Student: A tryptophan lies in a helix at the site on this target, a VOC domain-containing protein from Sordariomycetes.

The target sequence is: MSSFAIVKDIDHLVLTCHDVQATIAWYTKYLGMKHEPFGPESSPRHALKFGTHKINLHQRGNEFEPKARTALPGTTDLCFILEEGTDLQELITEFEKEGIKVLEGGGVVARTGAMGGIKSIYVRDPDGNLIELSYYTS

The starting 76-residue minibinder is: GAEEVGANGELSPEERREMLREMYMDRREMYEELKENGSSQEIKSFIEELEAVIHFYPIKELKELLEEAEELYKSR

The predicted pose of the binder on its target:
Amino acid sequence: MSSFAIVKDIDHLVLTCHDVQATIAWYTKYLGMKHEPFGPESSPRHALKFGTHKINLHQRGNEFEPKARTALPGTTDLCFILEEGTDLQELITEFEKEGIKVLEGGGVVARTGAMGGIKSIYVRDPDGNLIELSYYTS
Amino acid sequence: GAEEVGANGELSPEERREMLREMYMDRREMYEELKENGSSQEIKSFIEELEAVIHFYPIKELKELLEEAEELYKSR
Repeated sequence: MSSFAIVKDIDHLVLTCHDVQATIAWYTKYLGMKHEPFGPESSPRHALKFGTHKINLHQRGNEFEPKARTALPGTTDLCFILEEGTDLQELITEFEKEGIKVLEGGGVVARTGAMGGIKSIYVRDPDGNLIELSYYTS
Repeated sequence: GAEEVGANGELSPEERREMLREMYMDRREMYEELKENGSSQEIKSFIEELEAVIHFYPIKELKELLEEAEELYKSR
């Protein structure tokens, strides 16, 4: 007996934000994502697009329904794969110039991604979400 | 005259005040759960999270909560 369905890919995620505009500013400025407004004018919605994916943004206290019941700002742990050629040491330097603390002692760490080994740095976004920025080593 | 509405849908003063109140209350609730049931590592992680939020929202209430969390971590 096979599964009822076979999932092909993740299309999008949701982040619940203390302030959607602050999240938009942070992700567009530092991670090169594109802000996409959508939805009806009476209930405007916001997304951040990157690659073939997007992140839909919910304003804490005014979230689109239905939603995850206990999704709160700062409760998410995400790993993004950086564009080829990104220098993680330069990225650490740039974040620290902006006053954004690089976690794990301010250094690059080795981790395992979905397709094998990765090198990563960690920061937190304006809501305190854990953001891993990674490059595959092979 | 010149309009005070933010160009990109920025919060009104009332909306911003409510957002900051909700932010503090959410973090306070998280802290109270950690105070009762949290490990040292979980408290340390909460401190790091709160430091990140305070970098963007340096309000007194969050700074006081950070001091409480730091004292709790040290008392462990």

How are substitutions in the binder judged?

Tutor: Each trial is compared with the reference, the best design so far. All structures and outcomes here are computed, not measured.

Student: Does E49M+F56Y increase binding, decrease it or leave it unchanged?

Tutor: Predicted binding increases greatly, making this the reference. In helix 2, M49 trades a salt bridge for packing against target R124 and G128, and binder E48 also loses its bridge to that arginine. Y56 still rests on target W26 and P126 but adds a hydrogen bond to the tryptophan. Either substitution could drive the gain.

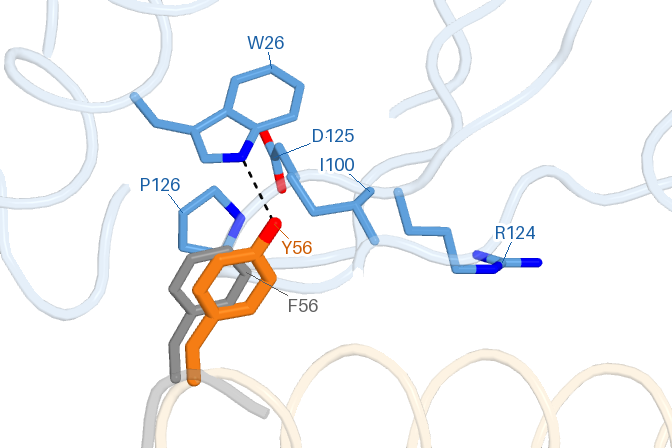
F56Y, with the old side chain gray, the new one orange, and target residues including W26 and P126 blue. In every panel, a dashed line is a polar contact in that particular model; the description keeps to bonds found in a majority of the models.

Student: Is E22M+M25Q+H55L tolerated without loss of affinity?

Tutor: Yes, predicted affinity even improves, so all three stay. In helix 1, M22 replaces a salt bridge to target R60 with packing on R60 and G61, while position 25 has no lasting contact either way. In helix 2, L55 exchanges contacts with target G99 for I100, a plausible hydrophobic match.

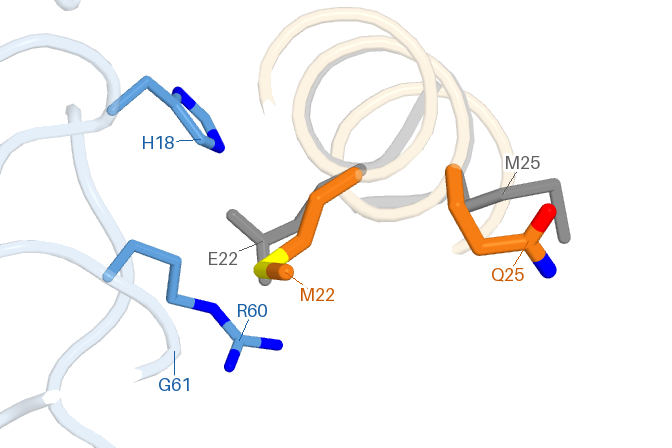
E22M+M25Q with target H18, R60 and G61.

Student: Is M22N+R27Y likely to harm binding?

Tutor: Yes, severe harm is predicted. N22 loses methionine's packing. In helix 1, Y27 keeps arginine's hydrogen bond to the target's D127 backbone but swaps P73 for H18, while binder D26 loses its bond to that histidine.

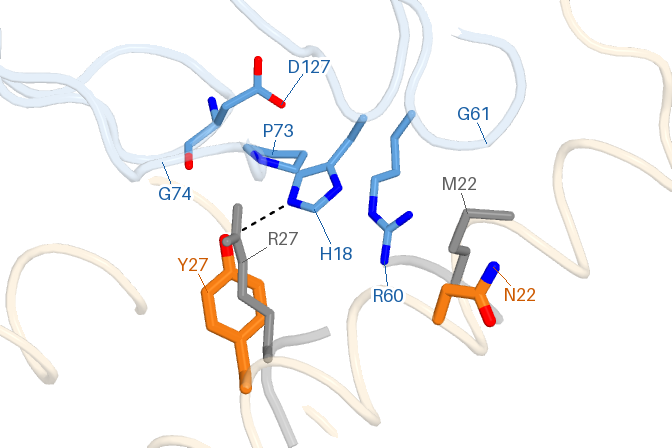
M22N+R27Y with target H18, R60, P73 and D127.

Student: Does E10K+R27F compromise recognition of the target?

Tutor: Yes, modelled recognition suffers. F27 leans on target H18 but cannot donate arginine's hydrogen bonds to the target backbone. That seems the likelier cause, since loop position 10 makes no stable contact before or after.

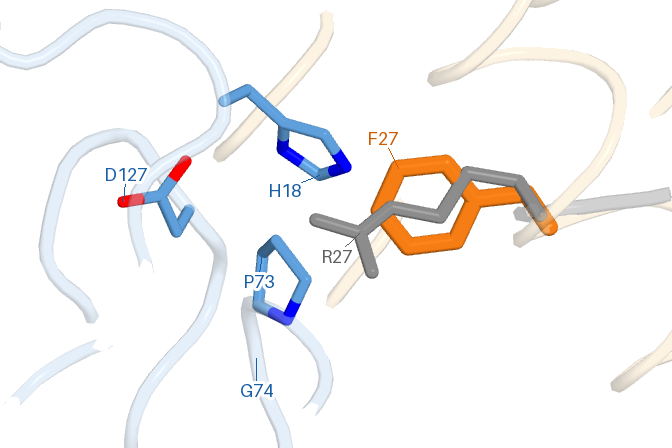
R27F with target H18, P73 and D127.

Student: How would you classify the effect of V5L+V53T?

Tutor: Predicted binding increases, and both carry forward. In helix 2, valine's packing on target D127 gives way to a hydrogen bond from threonine to the target's P126 backbone, suggesting that a small hydroxyl suits this spot. Loop residue L5, like the valine it replaces, has no consistent partner here.

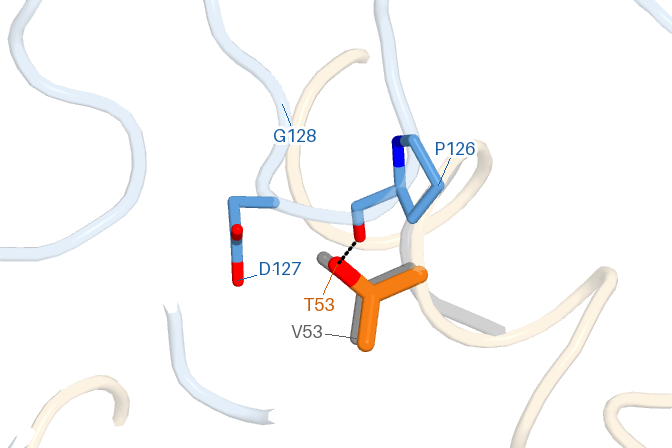
V53T with target P126, D127 and G128.

Student: Can the binder take F46L+Y57H+E3F+R27Y without losing affinity?

Tutor: Yes, computed affinity rises, giving a new reference. F3 lies against target Q59, G61 and N62, with its backbone hydrogen-bonded to N62. Nearby, binder L5 now reaches target V20 and Q59, and binder G6 bonds to target H46. Y27 keeps only the bond to the target's D127 backbone, H57 preserves tyrosine's contacts with target D19, and position 46 stays disengaged. Anchoring the N-terminal loop may explain the gain, though no substitution is isolated.

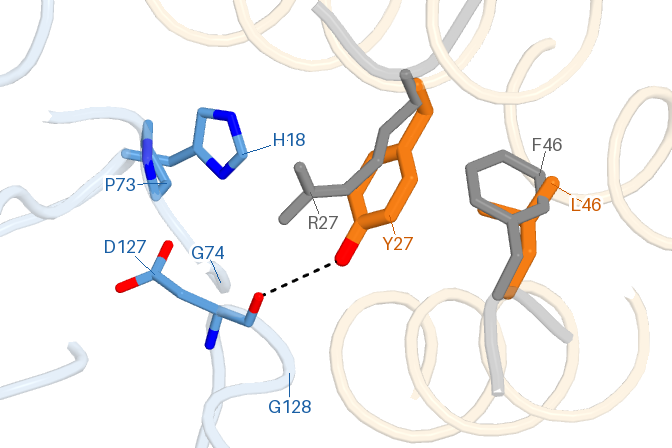
R27Y+F46L with target H18, P73 and D127.

Student: Would N8T+M22D+Y27T+T53K be harmful?

Tutor: Yes, weaker binding is expected. D22 gives up packing on target R60 and G61, and T27 loses the bond to target D127. K53 bonds to the target backbone at D127 instead of P126, while loop position 8 remains peripheral. The shorter helix 1 side chains may simply lack reach.

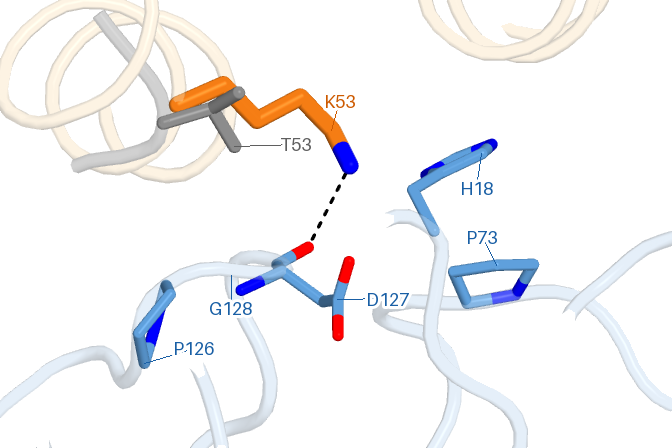
T53K with target P126, D127 and G128.

Student: Does recognition suffer with F3L+E10R+M22R+E48I?

Tutor: Yes, greatly, in the prediction. L3 loses phenylalanine's contacts, and binder L5 lets go too. In helix 2, I48 still touches target R124 but cannot form the salt bridge that E48 makes in the current reference. R22 packs much as methionine does, and R10 only grazes target Q21, so the released loop and lost bridge are the likelier causes.

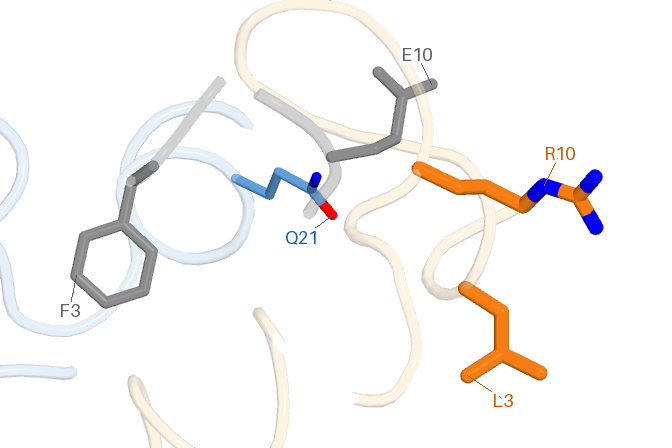
F3L+E10R with target Q21, the old binder superimposed on the new pose.

Student: Is binding higher, lower or unchanged with E10Y+L55V+Y56L?

Tutor: It is predicted to be much lower. L56 retains target P126 but loses both packing and hydrogen bonding with W26, and the shorter V55 no longer reaches target I100. New packing between Y10 and target Q21 apparently cannot compensate.

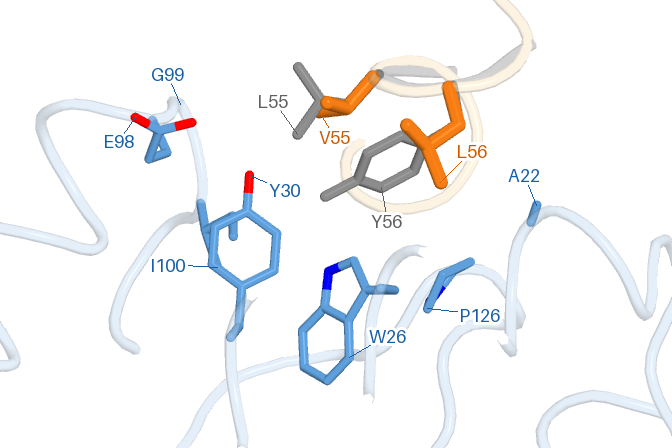
L55V+Y56L with target W26, G99, I100 and P126.

Student: Is affinity preserved with E10V+D26L?

Tutor: No, predicted affinity falls. In helix 1, binder D26 hydrogen-bonds to target H18 and forms a salt bridge with R60. Leucine can do neither and only skims them, which probably matters more than the change at peripheral position 10. Binder H57 also loses its bond to target D19.

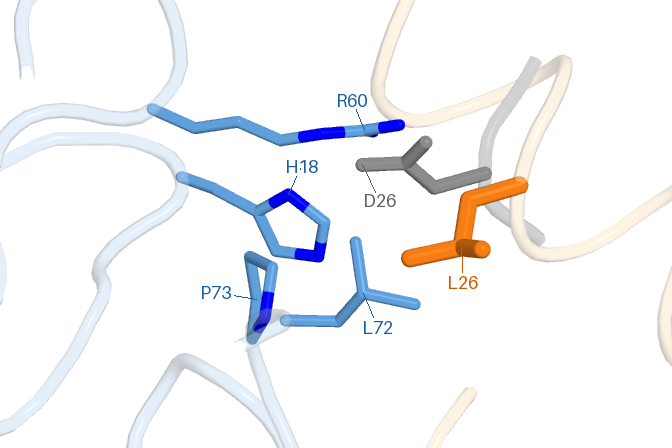
D26L with target H18, R60, L72 and P73.

Student: Is M22E+M23L likely to hurt?

Tutor: Yes, modelled binding weakens. E22 restores the salt bridge to target R60 but gives up G61, while L23 in helix 1 keeps methionine's contact with target H18. Broader packing may be worth more than charge at position 22, although leucine's different shape could also contribute.

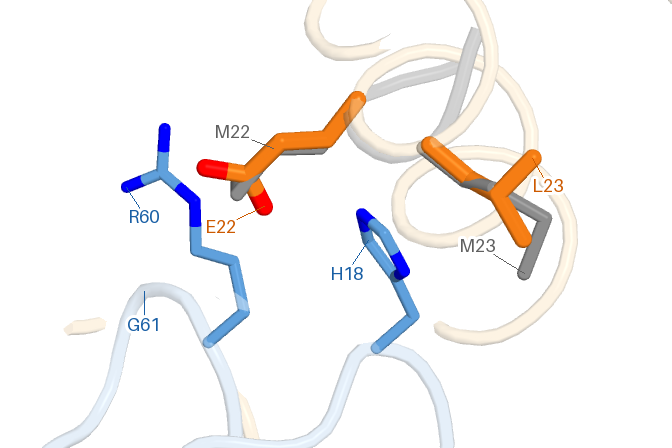
M22E+M23L with target H18, R60 and G61.

Student: Does D26E+A52M impair recognition?

Tutor: Yes, predicted recognition drops sharply. E26 keeps the bridge to target R60 but loses the bond to H18. In helix 2, M52 extends beyond alanine's partner, target R124, to I100, D125 and P126, yet binder Y56 loses its hydrogen bond to target W26. The added bulk may displace the tyrosine, so more contact need not mean a better fit.

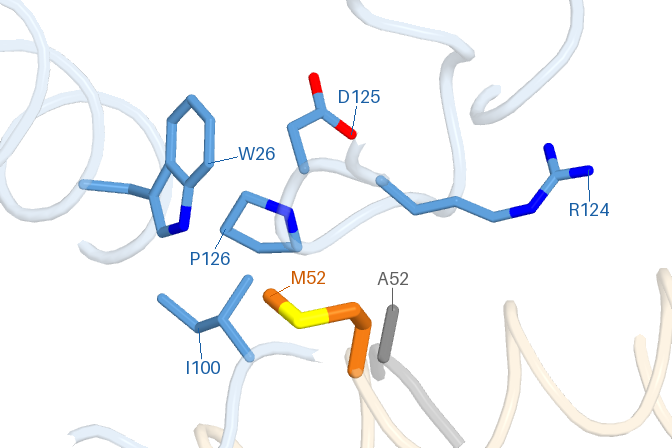
A52M with target W26, I100, R124 and P126.

Student: Which way does M49R+Y56N move binding?

Tutor: Far downward in the prediction, with no reliable placement of the binder, so new contacts cannot explain it. In the reference, M49 lies against target G74, R124 and G128. An arginine there might repel target R124, and asparagine lacks the ring that Y56 sets against target W26.

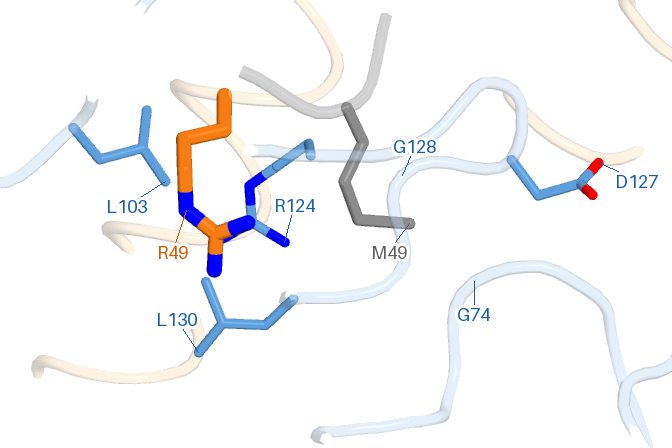
M49R with target G74, R124 and G128, the variant superimposed on the earlier design's pose.

Student: Is F3A+E10D+E48R+L55Y tolerated?

Tutor: No, a large loss of affinity is predicted. Binder A3 and L5 both disengage, and D10 has no lasting partner. R48 forfeits the bridge to target R124 and brings positive charge near target K101, probably causing repulsion. Y55 exchanges packing on target I100 for a bond to the target's E98 backbone.

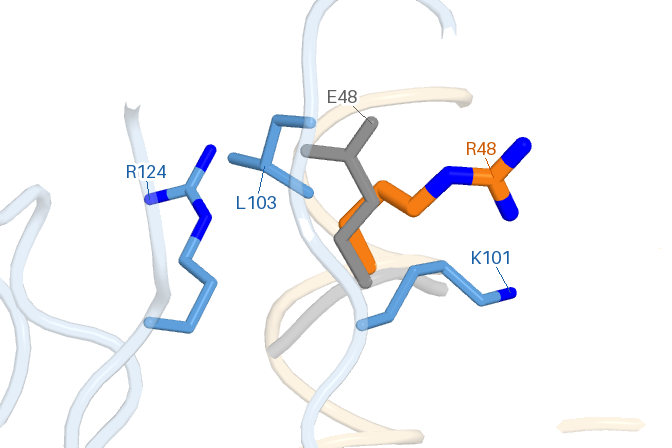
E48R with target K101, L103 and R124.

Student: Should I expect harm from L5N+T53L?

Tutor: Yes, predicted binding is far worse, though the pose is too uncertain to read contacts from. Polar asparagine may poorly replace L5 against target V20, H46 and Q59, and leucine lacks the hydroxyl that T53 can offer the target's P126 backbone.

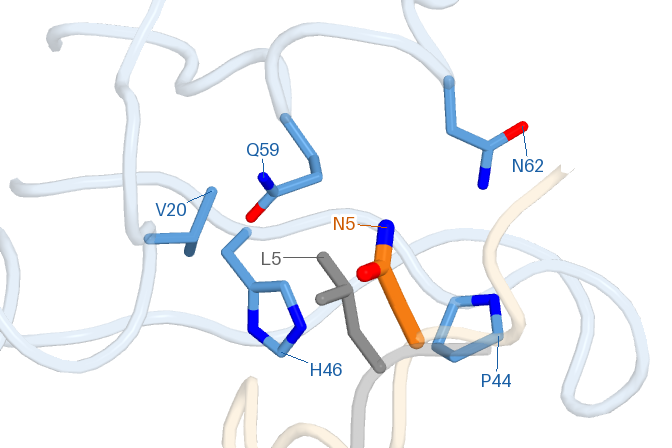
L5N with target V20, H46 and Q59.

Student: Is recognition compromised by A7F+M23V+M49Q+L55V?

Tutor: Yes, heavily, as modelled. Q49 loses target G74, V55 loses target I100, and binder H57 drops its bond to target D19. V23 still meets target H18, and loop residue F7 gains target P37, but this apparently fails to offset thinner packing along helix 2.

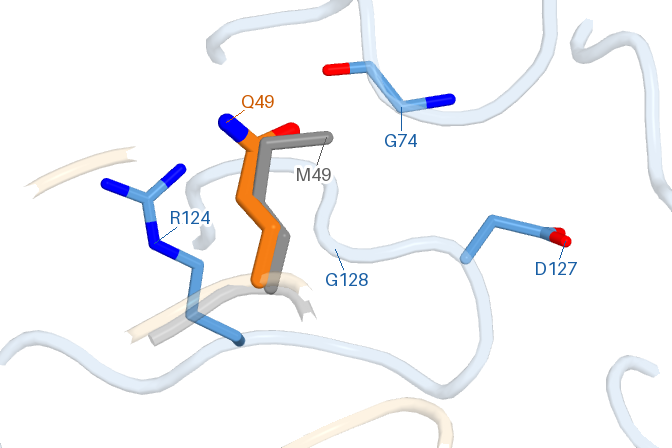
M49Q with target G74, R124 and G128.

Student: Which design comes out best overall?

Tutor: The one carrying E3F+V5L+E22M+M25Q+R27Y+F46L+E49M+V53T+H55L+F56Y+Y57H, which is predicted to bind far better than the start.

Its sequence is: GAFELGANGELSPEERREMLRMMYQDYREMYEELKENGSSQEIKSLIEMLEATILYHPIKELKELLEEAEELYKSR

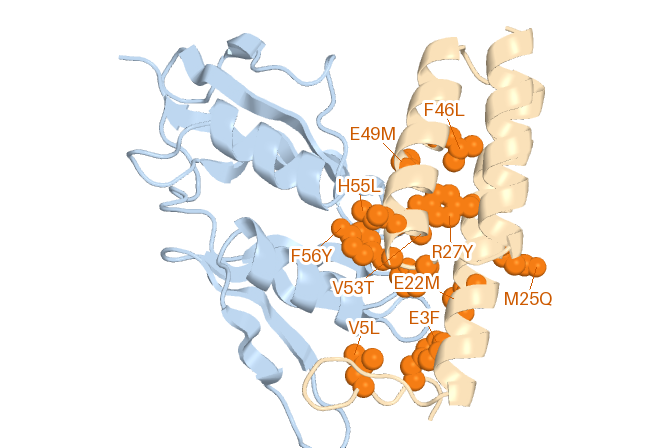
The whole final complex, with the target pale blue, the binder pale orange and side chains that differ from the start as orange spheres.

Student: So what does this target want from a binder?

Tutor: The predictions favor hydrophobic packing with well-placed polar partners, although grouped substitutions leave each position's share an inference. In the N-terminal loop, they favor aromatic F3 and nonpolar L5 around target Q59. In helix 1, they favor M22 across target R60 and G61, a short acidic D26 pairing with target H18 and R60, and a long hydrogen-bond donor at 27 reaching the target's D127 backbone.

In helix 2, they favor acidic E48 and nonpolar M49 at target R124, a small residue at 52, and T53 bonding to target P126. L55 covers target I100, Y56 offers target W26 both a ring and a hydroxyl, and H57, just beyond the helix, bonds to target D19.

They argue against shrinking the side chains at binder positions 3, 22, 55 and 56, removing hydrogen-bonding groups at 26, 27 or 53, adding bulk at 52, and placing positive charge at 48 or 49.